# Designing a nanobody against a Pseudomonas Rap1a immunity protein

The target, a Rap1a immunity protein domain-containing protein: MLPKIRWAILTVMTMASAQPAFAYTGNDLVDWSRGFDAMQSGGVATWKDGMFVGYVAGVAETVNGVIYCPKREPTHLQNAAIVAKQLKANPEVWAEDASVIVVTALRSVAPCPKP

The starting nanobody, numbered sequentially along its chain: QVQLQESGGGLVQAGGSLRLSCAASGTDDIFLYMGWYRQAPGKERELVAGITVFGSTNYADSVKSRFTISRDNAKNTVYLQMNSLKPEDTAVYYCAAKFSYFTGDAYWGQGTQVTVSS

Folding the sequences together gives this model.
Amino acid sequence: MLPKIRWAILTVMTMASAQPAFAYTGNDLVDWSRGFDAMQSGGVATWKDGMFVGYVAGVAETVNGVIYCPKREPTHLQNAAIVAKQLKANPEVWAEDASVIVVTALRSVAPCPKP
Amino acid sequence: QVQLQESGGGLVQAGGSLRLSCAASGTDDIFLYMGWYRQAPGKERELVAGITVFGSTNYADSVKSRFTISRDNAKNTVYLQMNSLKPEDTAVYYCAAKFSYFTGDAYWGQGTQVTVSS
């Protein structure tokens, strides 16, 4: 039986260390997405809404057809809504890399089939 | 039955190199994260290196610049190139992988022994 251990990417916060200029995390996604529901309900879009939707769109386009295979082409707002739902449901992963959180959320609803 | 199988371990003199491989079988899905851990006798298992499906890497401070992790997404295989080996690198090295960050489940290999003699 394989052991079950939660992956912790060692976020070495080697905070003092010269980490590359970026690795956005789930906390950045949460910050950018705070107003997303209000925007979806007719509120005014903010700069942070643009960051959130744009980030998700970039990841979705990169993995489309390889890891994420929706049967119909979702809009960028629909992909963002999928990610926002999973962020809210999974606060324990907010310190993880934003890109893999996005892919985890998207693949959970539309994984690619294999030959 | 997802299975991970490590290979490439062995005995090597200090200053030498080894390349570990870990191949996944029993799944067509790509792992979103793969990594190497090690456990020396009497010590807790520790992260050595990890790599995401996008190629982003993370290393323990003790192995930075000496070890290089890489992966082949098409083969669901992860590699660890270990250079400039030291006796303190002696341990059983385990491969680990995850399909999802939202579930806590990770898959583990059975381990491969690396012994670095002085």
């Amino acid at each position: 039986m394989l052991p079950k251990i939660r992956w912790a990417i060692l976020t070495v916060m080697t905070m003092a260390s010269a980490q590359p200029a970026f690795a956005y995390t789930g906390n950045d996604l949460v910050d950018w997405s705070r107003g997303f529901d209000a925007m979806q309900s007719g509120g005014v879009a903010t700069w942070k809404d643009g960051m959130f939707v744009g980030y998700v769109a970039g990841v979705a386009e990169t993995v489309n057809g390889v890891i994420y295979c929706p049967k119909r082409e979702p809009t960028h707002l629909q992909n963002a809504a999928i990610v926002a739902k999973q962020l809210k449901a999974n606060p324990e992963v907010w310190a993880e890399d934003a890109s893999v959180i996005v892919v985890t959320a998207l693949r959970s609803v539309a994984p690619c089939p294999k030959p | 039955q997802v299975q991970l199988q490590e290979s490439g371990g062995g005995l090597v003199q200090a200053g030498g190199s080894l390349r570990l491989s870990c191949a996944a079988s029993g799944t067509d899905d790509i792992f979103l994260y793969m990594g190497w851990y090690r456990q020396a006798p009497g010590k807790e298992r520790e992260l050595v290196a990890g790599i995401t499906v996008f190629g982003s890497t993370n290393y323990a401070d003790s192995v930075k610049s000496r070890f290089t992790i890489s992966r082949d997404n098409a083969k669901n295989t992860v590699y660890l190139q270990m250079n400039s080996l030291k006796p303190e690198d002696t341990a059983v090295y385990y491969c680990a992988a995850k399909f999802s960050y939202f579930t806590g489940d990770a898959y583990w290999g059975q381990g491969t022994q690396v012994t670095v003699s002085s």

All structures here are predicted, and every verdict on binding is computed from them rather than measured.

## 1. S100→H + F102→Y

In CDR3, S100 grazes target T104, while F102 rests against target Q86, N90, V93, I101, T104 and A105. Is there room for an imidazole and an added hydroxyl?

Result: The pair scores far below the starting design, with no reliable binding pose. Crowding is plausible, but either substitution could be responsible.

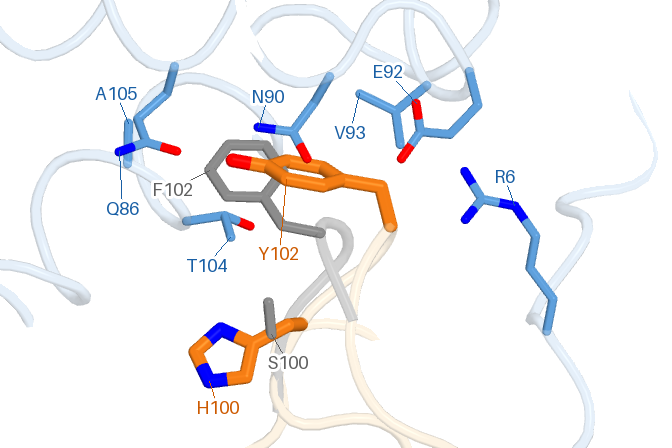
F102→Y + S100→H near target Q86, N90, V93 and T104, with old side chains gray, new ones orange and target residues blue. Here and below, any dashes link polar atoms that lie close in one sampled model; the description keeps to bonds found in a majority of the models.

## 2. Y101→S

The binder's Y101 lies against target E96 and V100. Can a small polar residue replace the ring?

Result: Serine is predicted to weaken binding. The pose shifts, and S101 hydrogen-bonds to target T104 through backbone and side chain. These bonds apparently fail to repay the lost packing.

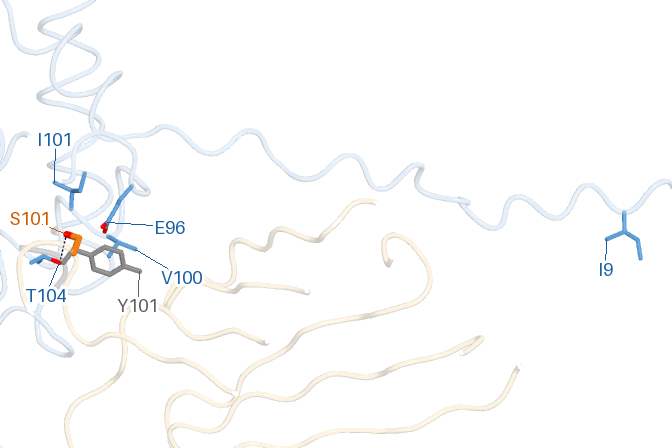
Y101→S beside target E96, V100 and T104.

## 3. T52→N

T52 in CDR2 touches target V100. What does a longer, amide-bearing side chain do?

Result: Predicted binding is stronger, and N52 is carried forward. In a shifted pose, it still touches target V100 and adds a hydrogen bond to target D97, probably because the amide can reach the carboxylate.

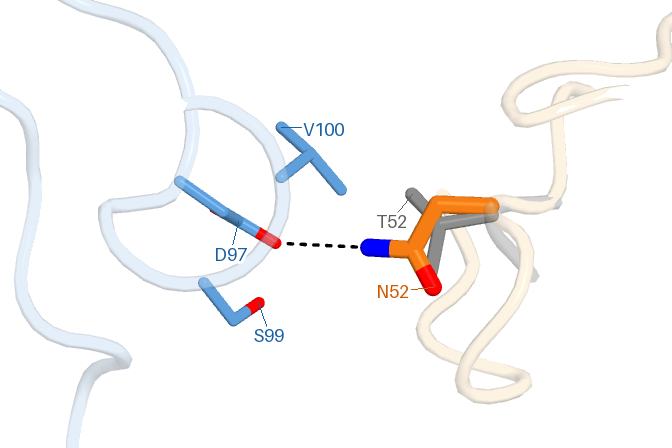
T52→N beside target D97, S99 and V100.

## 4. G55→Y + F99→M + Y101→D

G55 in CDR2 has no lasting contact, F99 in CDR3 hydrogen-bonds through its backbone to target R107, and Y101 covers target E96 and V100. How does this trio fare?

Result: It is strongly disfavored by the calculation. Binder Y55 finds no partner and M99 keeps the backbone bond. D101 leaves target V100 and puts a negative charge near target E96, making repulsion a likely contributor.

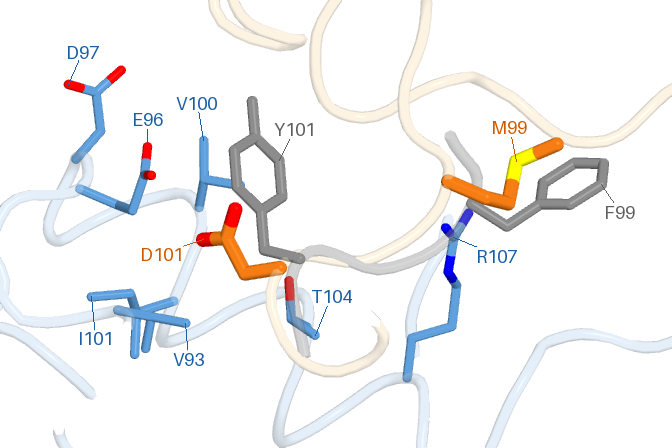
Y101→D + F99→M near target E96, V100 and R107.

## 5. L32→I + Y101→D

L32 in CDR1 leans on target V103 and T104. What if its branch point moves while aspartate replaces Y101 beside target E96?

Result: The variant scores far below the best design so far and has no dependable pose. Aspartate is again suspect, though isoleucine may also fit poorly.

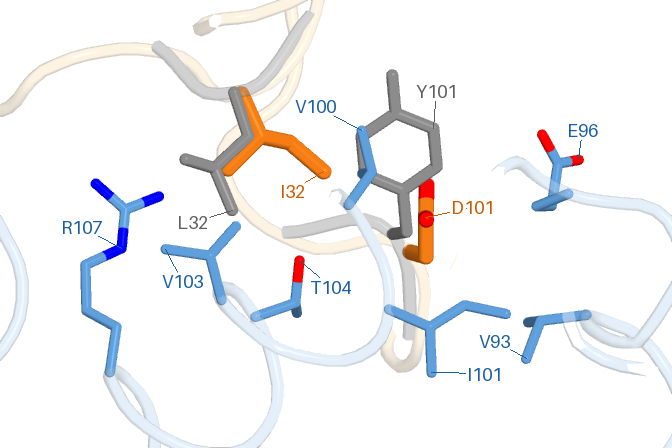
Y101→D + L32→I near target E96, V100, V103 and T104.

## 6. S56→K + Y101→T

S56 in CDR2 hydrogen-bonds to target D97, and Y101 still meets target E96 and V100. Do a positive charge and a compact hydroxyl-bearing residue suit these places?

Result: The predicted effect is strongly negative. Yet K56 forms a salt bridge with target D97, and T101 keeps both neighbors while hydrogen-bonding to target T104. These contacts do not explain the drop.

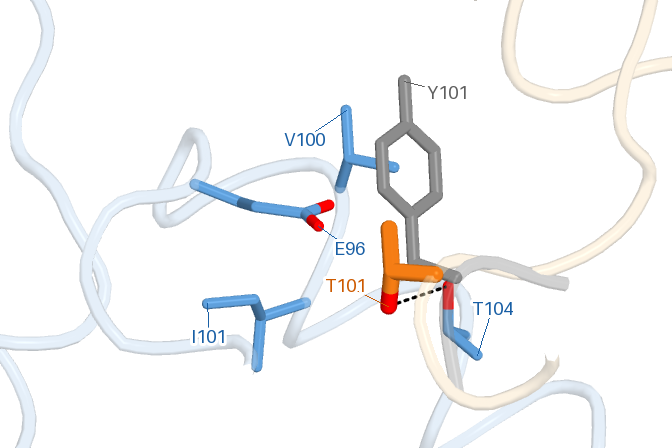
Y101→T beside target E96, V100 and T104.

## 7. D29→N + F99→L

D29 in CDR1 brushes target R107 and K114, and F99 holds R107 through its backbone. What follows from removing a charge and a ring?

Result: The pair is predicted to strengthen binding and is kept. Binder N29 skims target R107 and P111, L99 retains the backbone bond, and L32 gains contact with R107, although N52 loses its bond to target D97. Neither substitution can be credited alone.

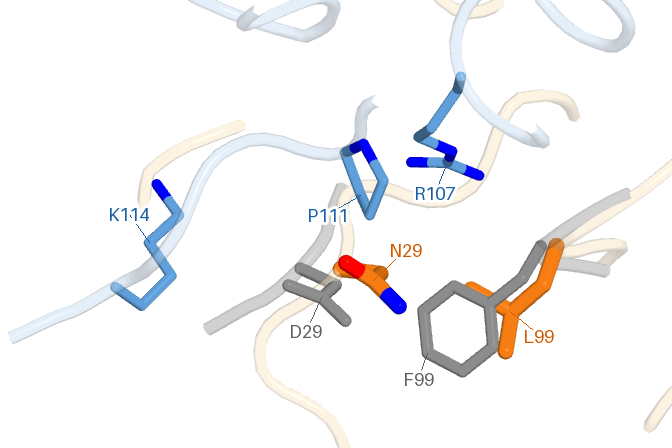
D29→N + F99→L near target R107, P111 and K114.

## 8. L99→I + F102→Y

Binder L99 bonds to target R107, and F102 sits in the patch around target V93 and I101. Will these sites accept close chemical relatives?

Result: Predicted binding is much weaker, and no convincing pose emerges. Tyrosine at binder position 102 has now accompanied this outcome twice, suggesting its hydroxyl is hard to accommodate.

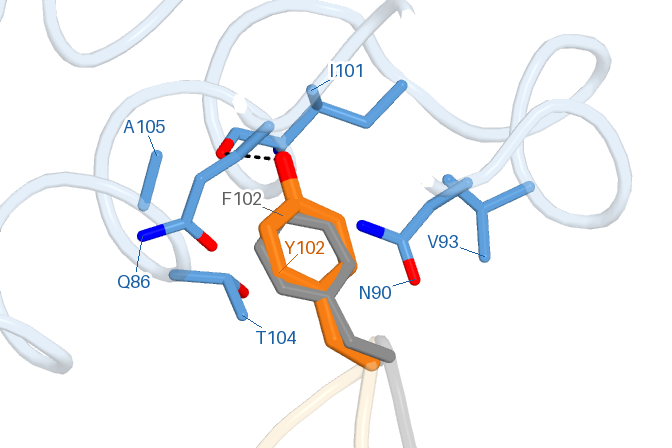
F102→Y among target Q86, N90, V93 and I101.

## 9. N29→W + F54→A

N29 lightly touches target R107 and P111, while F54 in CDR2 covers target V63, S99 and V103. Can the binder trade a ring in one loop for a ring in another?

Result: The trade scores far below the best design so far, with an uncertain pose. Alanine probably leaves a hydrophobic patch uncovered, though tryptophan may also interfere.

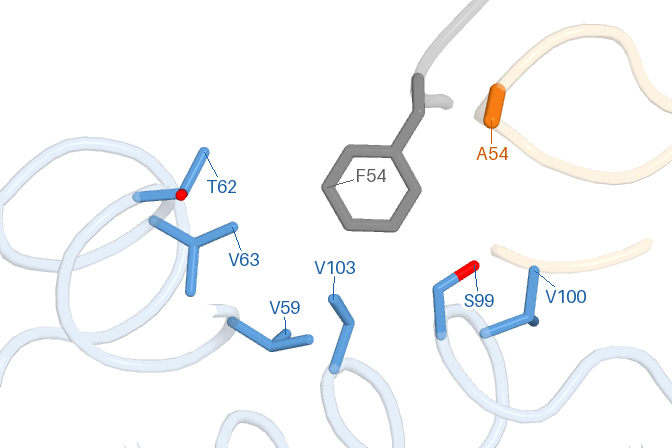
F54→A beside target V63, S99 and V103.

## 10. L99→S + S100→G + Y101→L

These CDR3 neighbors meet target R107, T104 and the E96/V100 pair, respectively. What happens when all three shrink?

Result: The calculation disfavors the combination. Binder S99 keeps the backbone bond, and L101 touches target V93, E96, V100 and I101, with a backbone bond to T104. Serine and glycine may loosen the loop, a cost that contacts would not reveal.

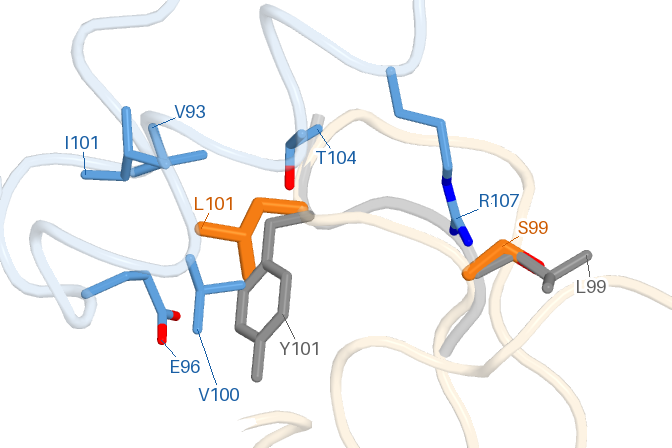
Y101→L + L99→S near target V93, V100, I101 and R107.

## 11. Y101→L

How does leucine alone compare with tyrosine against target E96 and V100?

Result: Predicted binding is essentially unchanged, so Y101 stays. Leucine keeps both contacts and adds target I101, while binder Y33 gains contacts with target D97 and V100. The ring appears dispensable, which points to the other substitutions in step 10.

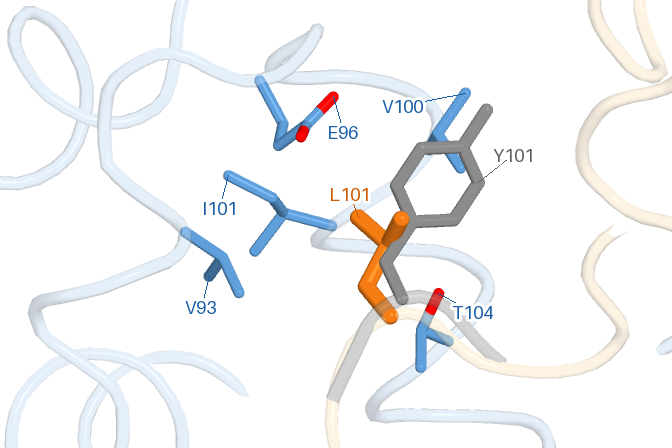
Y101→L beside target E96, V100 and I101.

## 12. N29→L + N58→K + Y101→L

N29 sits loosely by target R107 and P111, N58 in CDR2 has no regular partner, and Y101 contacts target E96 and V100. What do two leucines and a lysine bring?

Result: The predicted effect is positive, and all three are carried forward. L29 settles against target R107, L101 again reaches target I101, and K58 makes no stable contact. Since Y101→L alone is neutral, the gain likely needs one of the others, perhaps L29 lying along arginine's nonpolar stem.

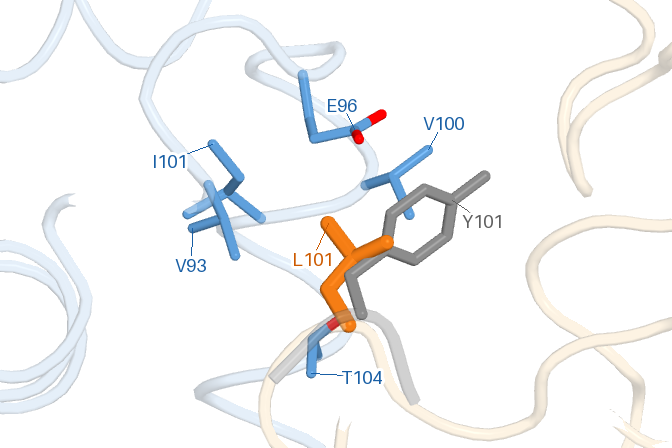
Y101→L near target V93, E96, V100 and I101.

## 13. L32→F + F102→I

Binder L32 now touches target V100, V103, T104 and R107, and F102 lies among target Q86, N90, V93, T104 and A105. Can aromatic and aliphatic side chains change places?

Result: The exchange is predicted to weaken binding sharply and yields no trustworthy pose. Shape probably matters as well as hydrophobicity at one or both sites.

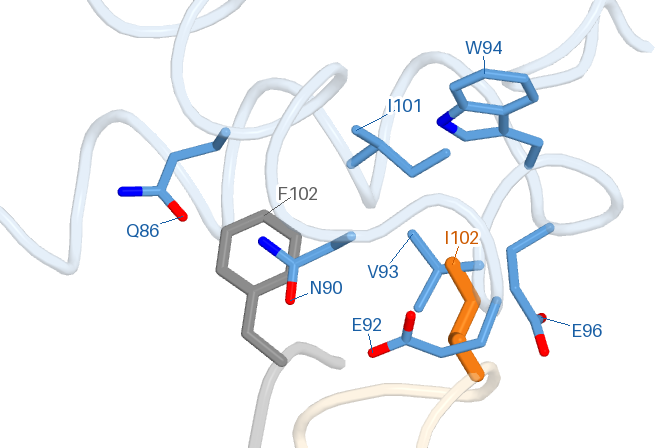
F102→I near target Q86, N90 and V93.

## 14. L29→A + F102→G

Binder L29 rests on target R107, and F102 spans the patch from target Q86 to A105. What if both are cut back?

Result: This variant scores below the best design so far. A29 only grazes target R107, and G102 holds no contact, so lost packing is the likely cause. A pose survives, hinting that emptying F102's site is less disruptive than filling it with another shape.

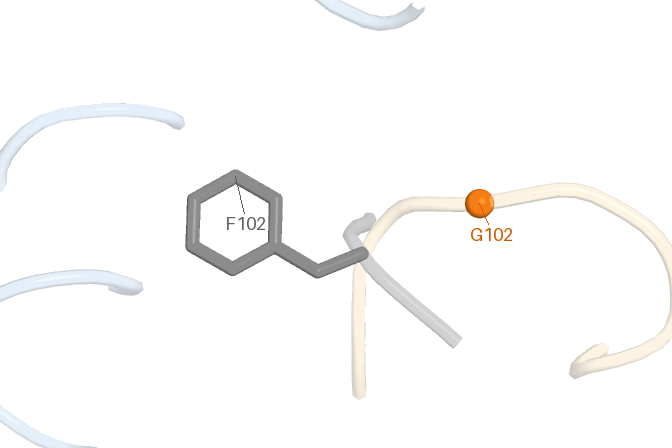
A close-up of the binder's F102→G substitution.

## 15. Y33→S + G104→P

Y33 in CDR1 hydrogen-bonds to target D97 and touches target V100, while G104 in CDR3 has no settled contact. How do a smaller side chain and a stiffer backbone fare?

Result: Predicted binding is far weaker, with no credible pose. Serine may give up useful packing, or proline may distort CDR3.

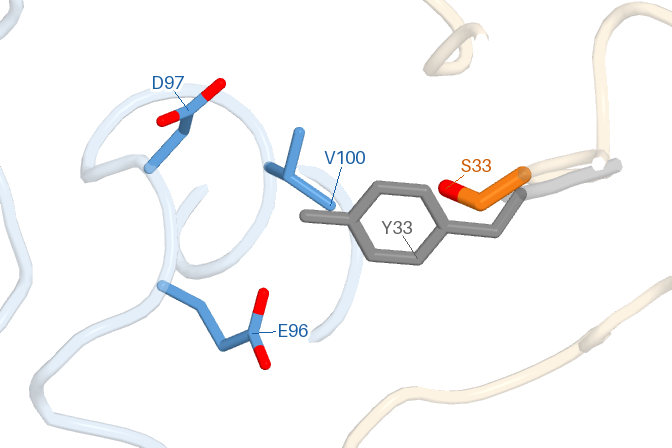
Y33→S beside target E96, D97 and V100.

## 16. F54→L + L101→F

Binder F54 contacts target V63, S99 and V103, and L101 contacts target E96, V100 and I101. Are these side chains interchangeable?

Result: The swap is disfavored by the calculation. L54 merely skims its patch, F101 loses target I101, and binder Y33 loses its contacts, although K58 gains a salt bridge to target D97. Because tyrosine and leucine score alike at 101, losing F54 is the likelier cost.

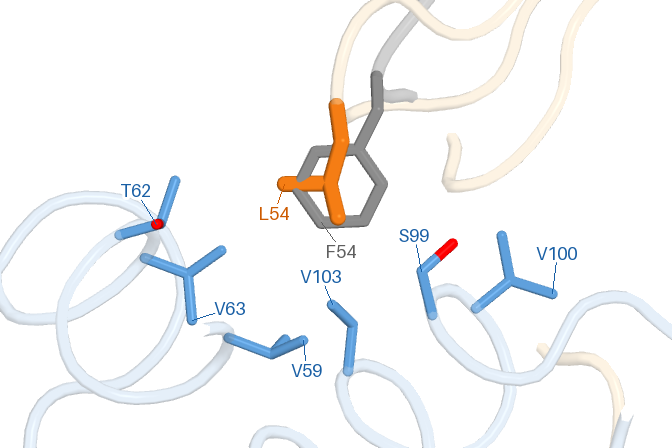
F54→L near target V59, T62, V63, S99 and V103.

## 17. I30→L + N52→H + F54→I

I30 in CDR1 makes a backbone hydrogen bond to target R107. N52 touches target V100 and is again bonded to D97, while F54 covers the patch around target V63. Can all three be replaced?

Result: The set scores far below the best design so far. L30 preserves the backbone bond, but H52 loses target D97 and I54 only brushes target V63 and S99. Both CDR2 losses plausibly contribute.

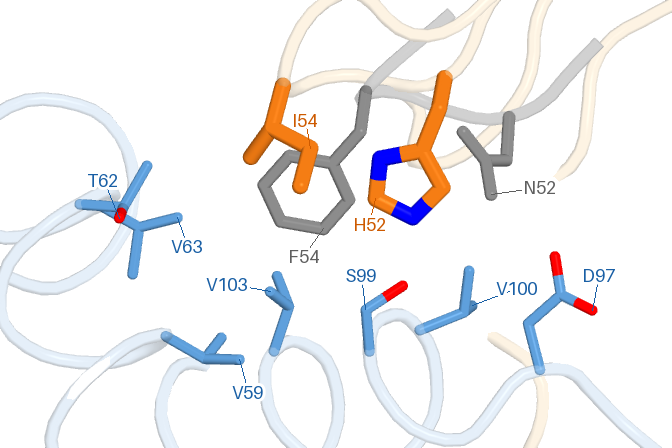
F54→I + N52→H near target V63, D97, S99 and V100.

## 18. Y33→L + A106→T

Binder Y33 engages target D97 and V100, whereas A106 in CDR3 has no persistent contact. What comes of removing one hydroxyl and adding another?

Result: The calculation favors this pair, and it is kept. L33 gives up the hydrogen bond but stays on target V100, and T106 finds no partner. Binder V53 gains contact with target I67, and F102 regains target I101. Better overall seating may explain the gain, but the two effects cannot be separated.

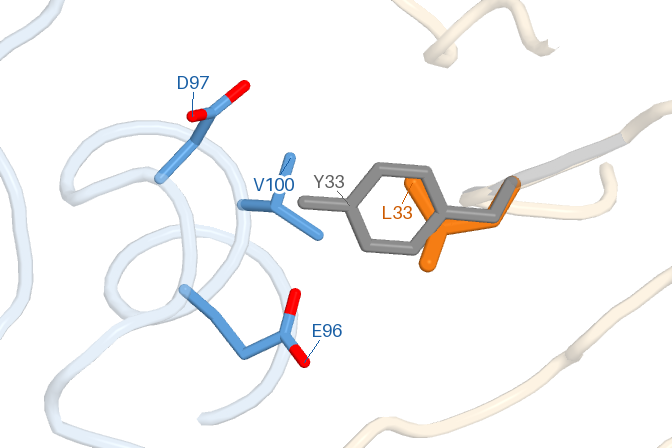
Y33→L beside target E96, D97 and V100.

## 19. D105→E

D105 in CDR3 has no steady hold on the target. Does a longer acid change anything?

Result: The predicted effect is neutral, so D105 stays. Glutamate finds no partner either, consistent with a position outside the interface.

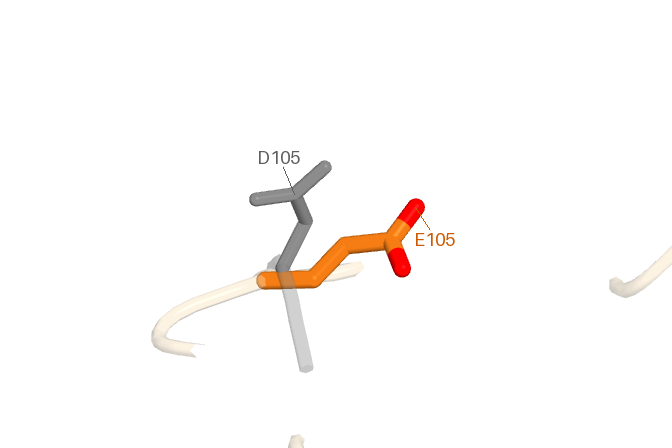
A close-up of the binder's D105→E substitution.

## The best design and what the target wants

The best design comes from step 18: QVQLQESGGGLVQAGGSLRLSCAASGTDLIFLLMGWYRQAPGKERELVAGINVFGSTKYADSVKSRFTISRDNAKNTVYLQMNSLKPEDTAVYYCAAKLSLFTGDTYWGQGTQVTVSS

It carries D29→L + Y33→L + T52→N + N58→K + F99→L + Y101→L + A106→T and scores far above the start, with a confidently predicted interface.

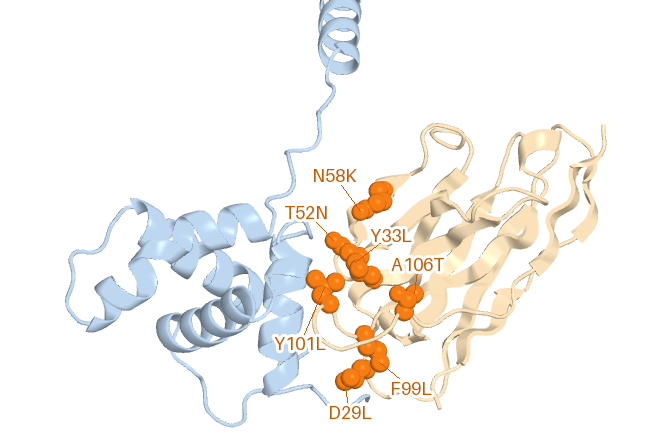
The final complex, with the target pale blue, the binder pale orange and side chains that differ from the start as orange spheres.

The predictions favor nonpolar cover for the target's helical surface. Binder F54 covers target V63, S99 and V103, and F102 occupies the patch around target V93, I101 and A105. Every variant replacing either ring scores lower, though each includes other substitutions. Between them, binder L32 meets target V103 and T104, while L33 and L101 meet target V100. Tyrosine serves about as well at 101.

The favored polar contacts are an asparagine at binder position 52 facing target D97, and backbone hydrogen bonds from binder positions 30 and 99 to target R107, with L29 alongside.

The calculations argue against small polar residues at binder position 101, especially an acid facing target E96, and against reshaping L32, F54 or F102. A new hydrogen bond or salt bridge does not reliably improve predicted binding when nonpolar packing is given up.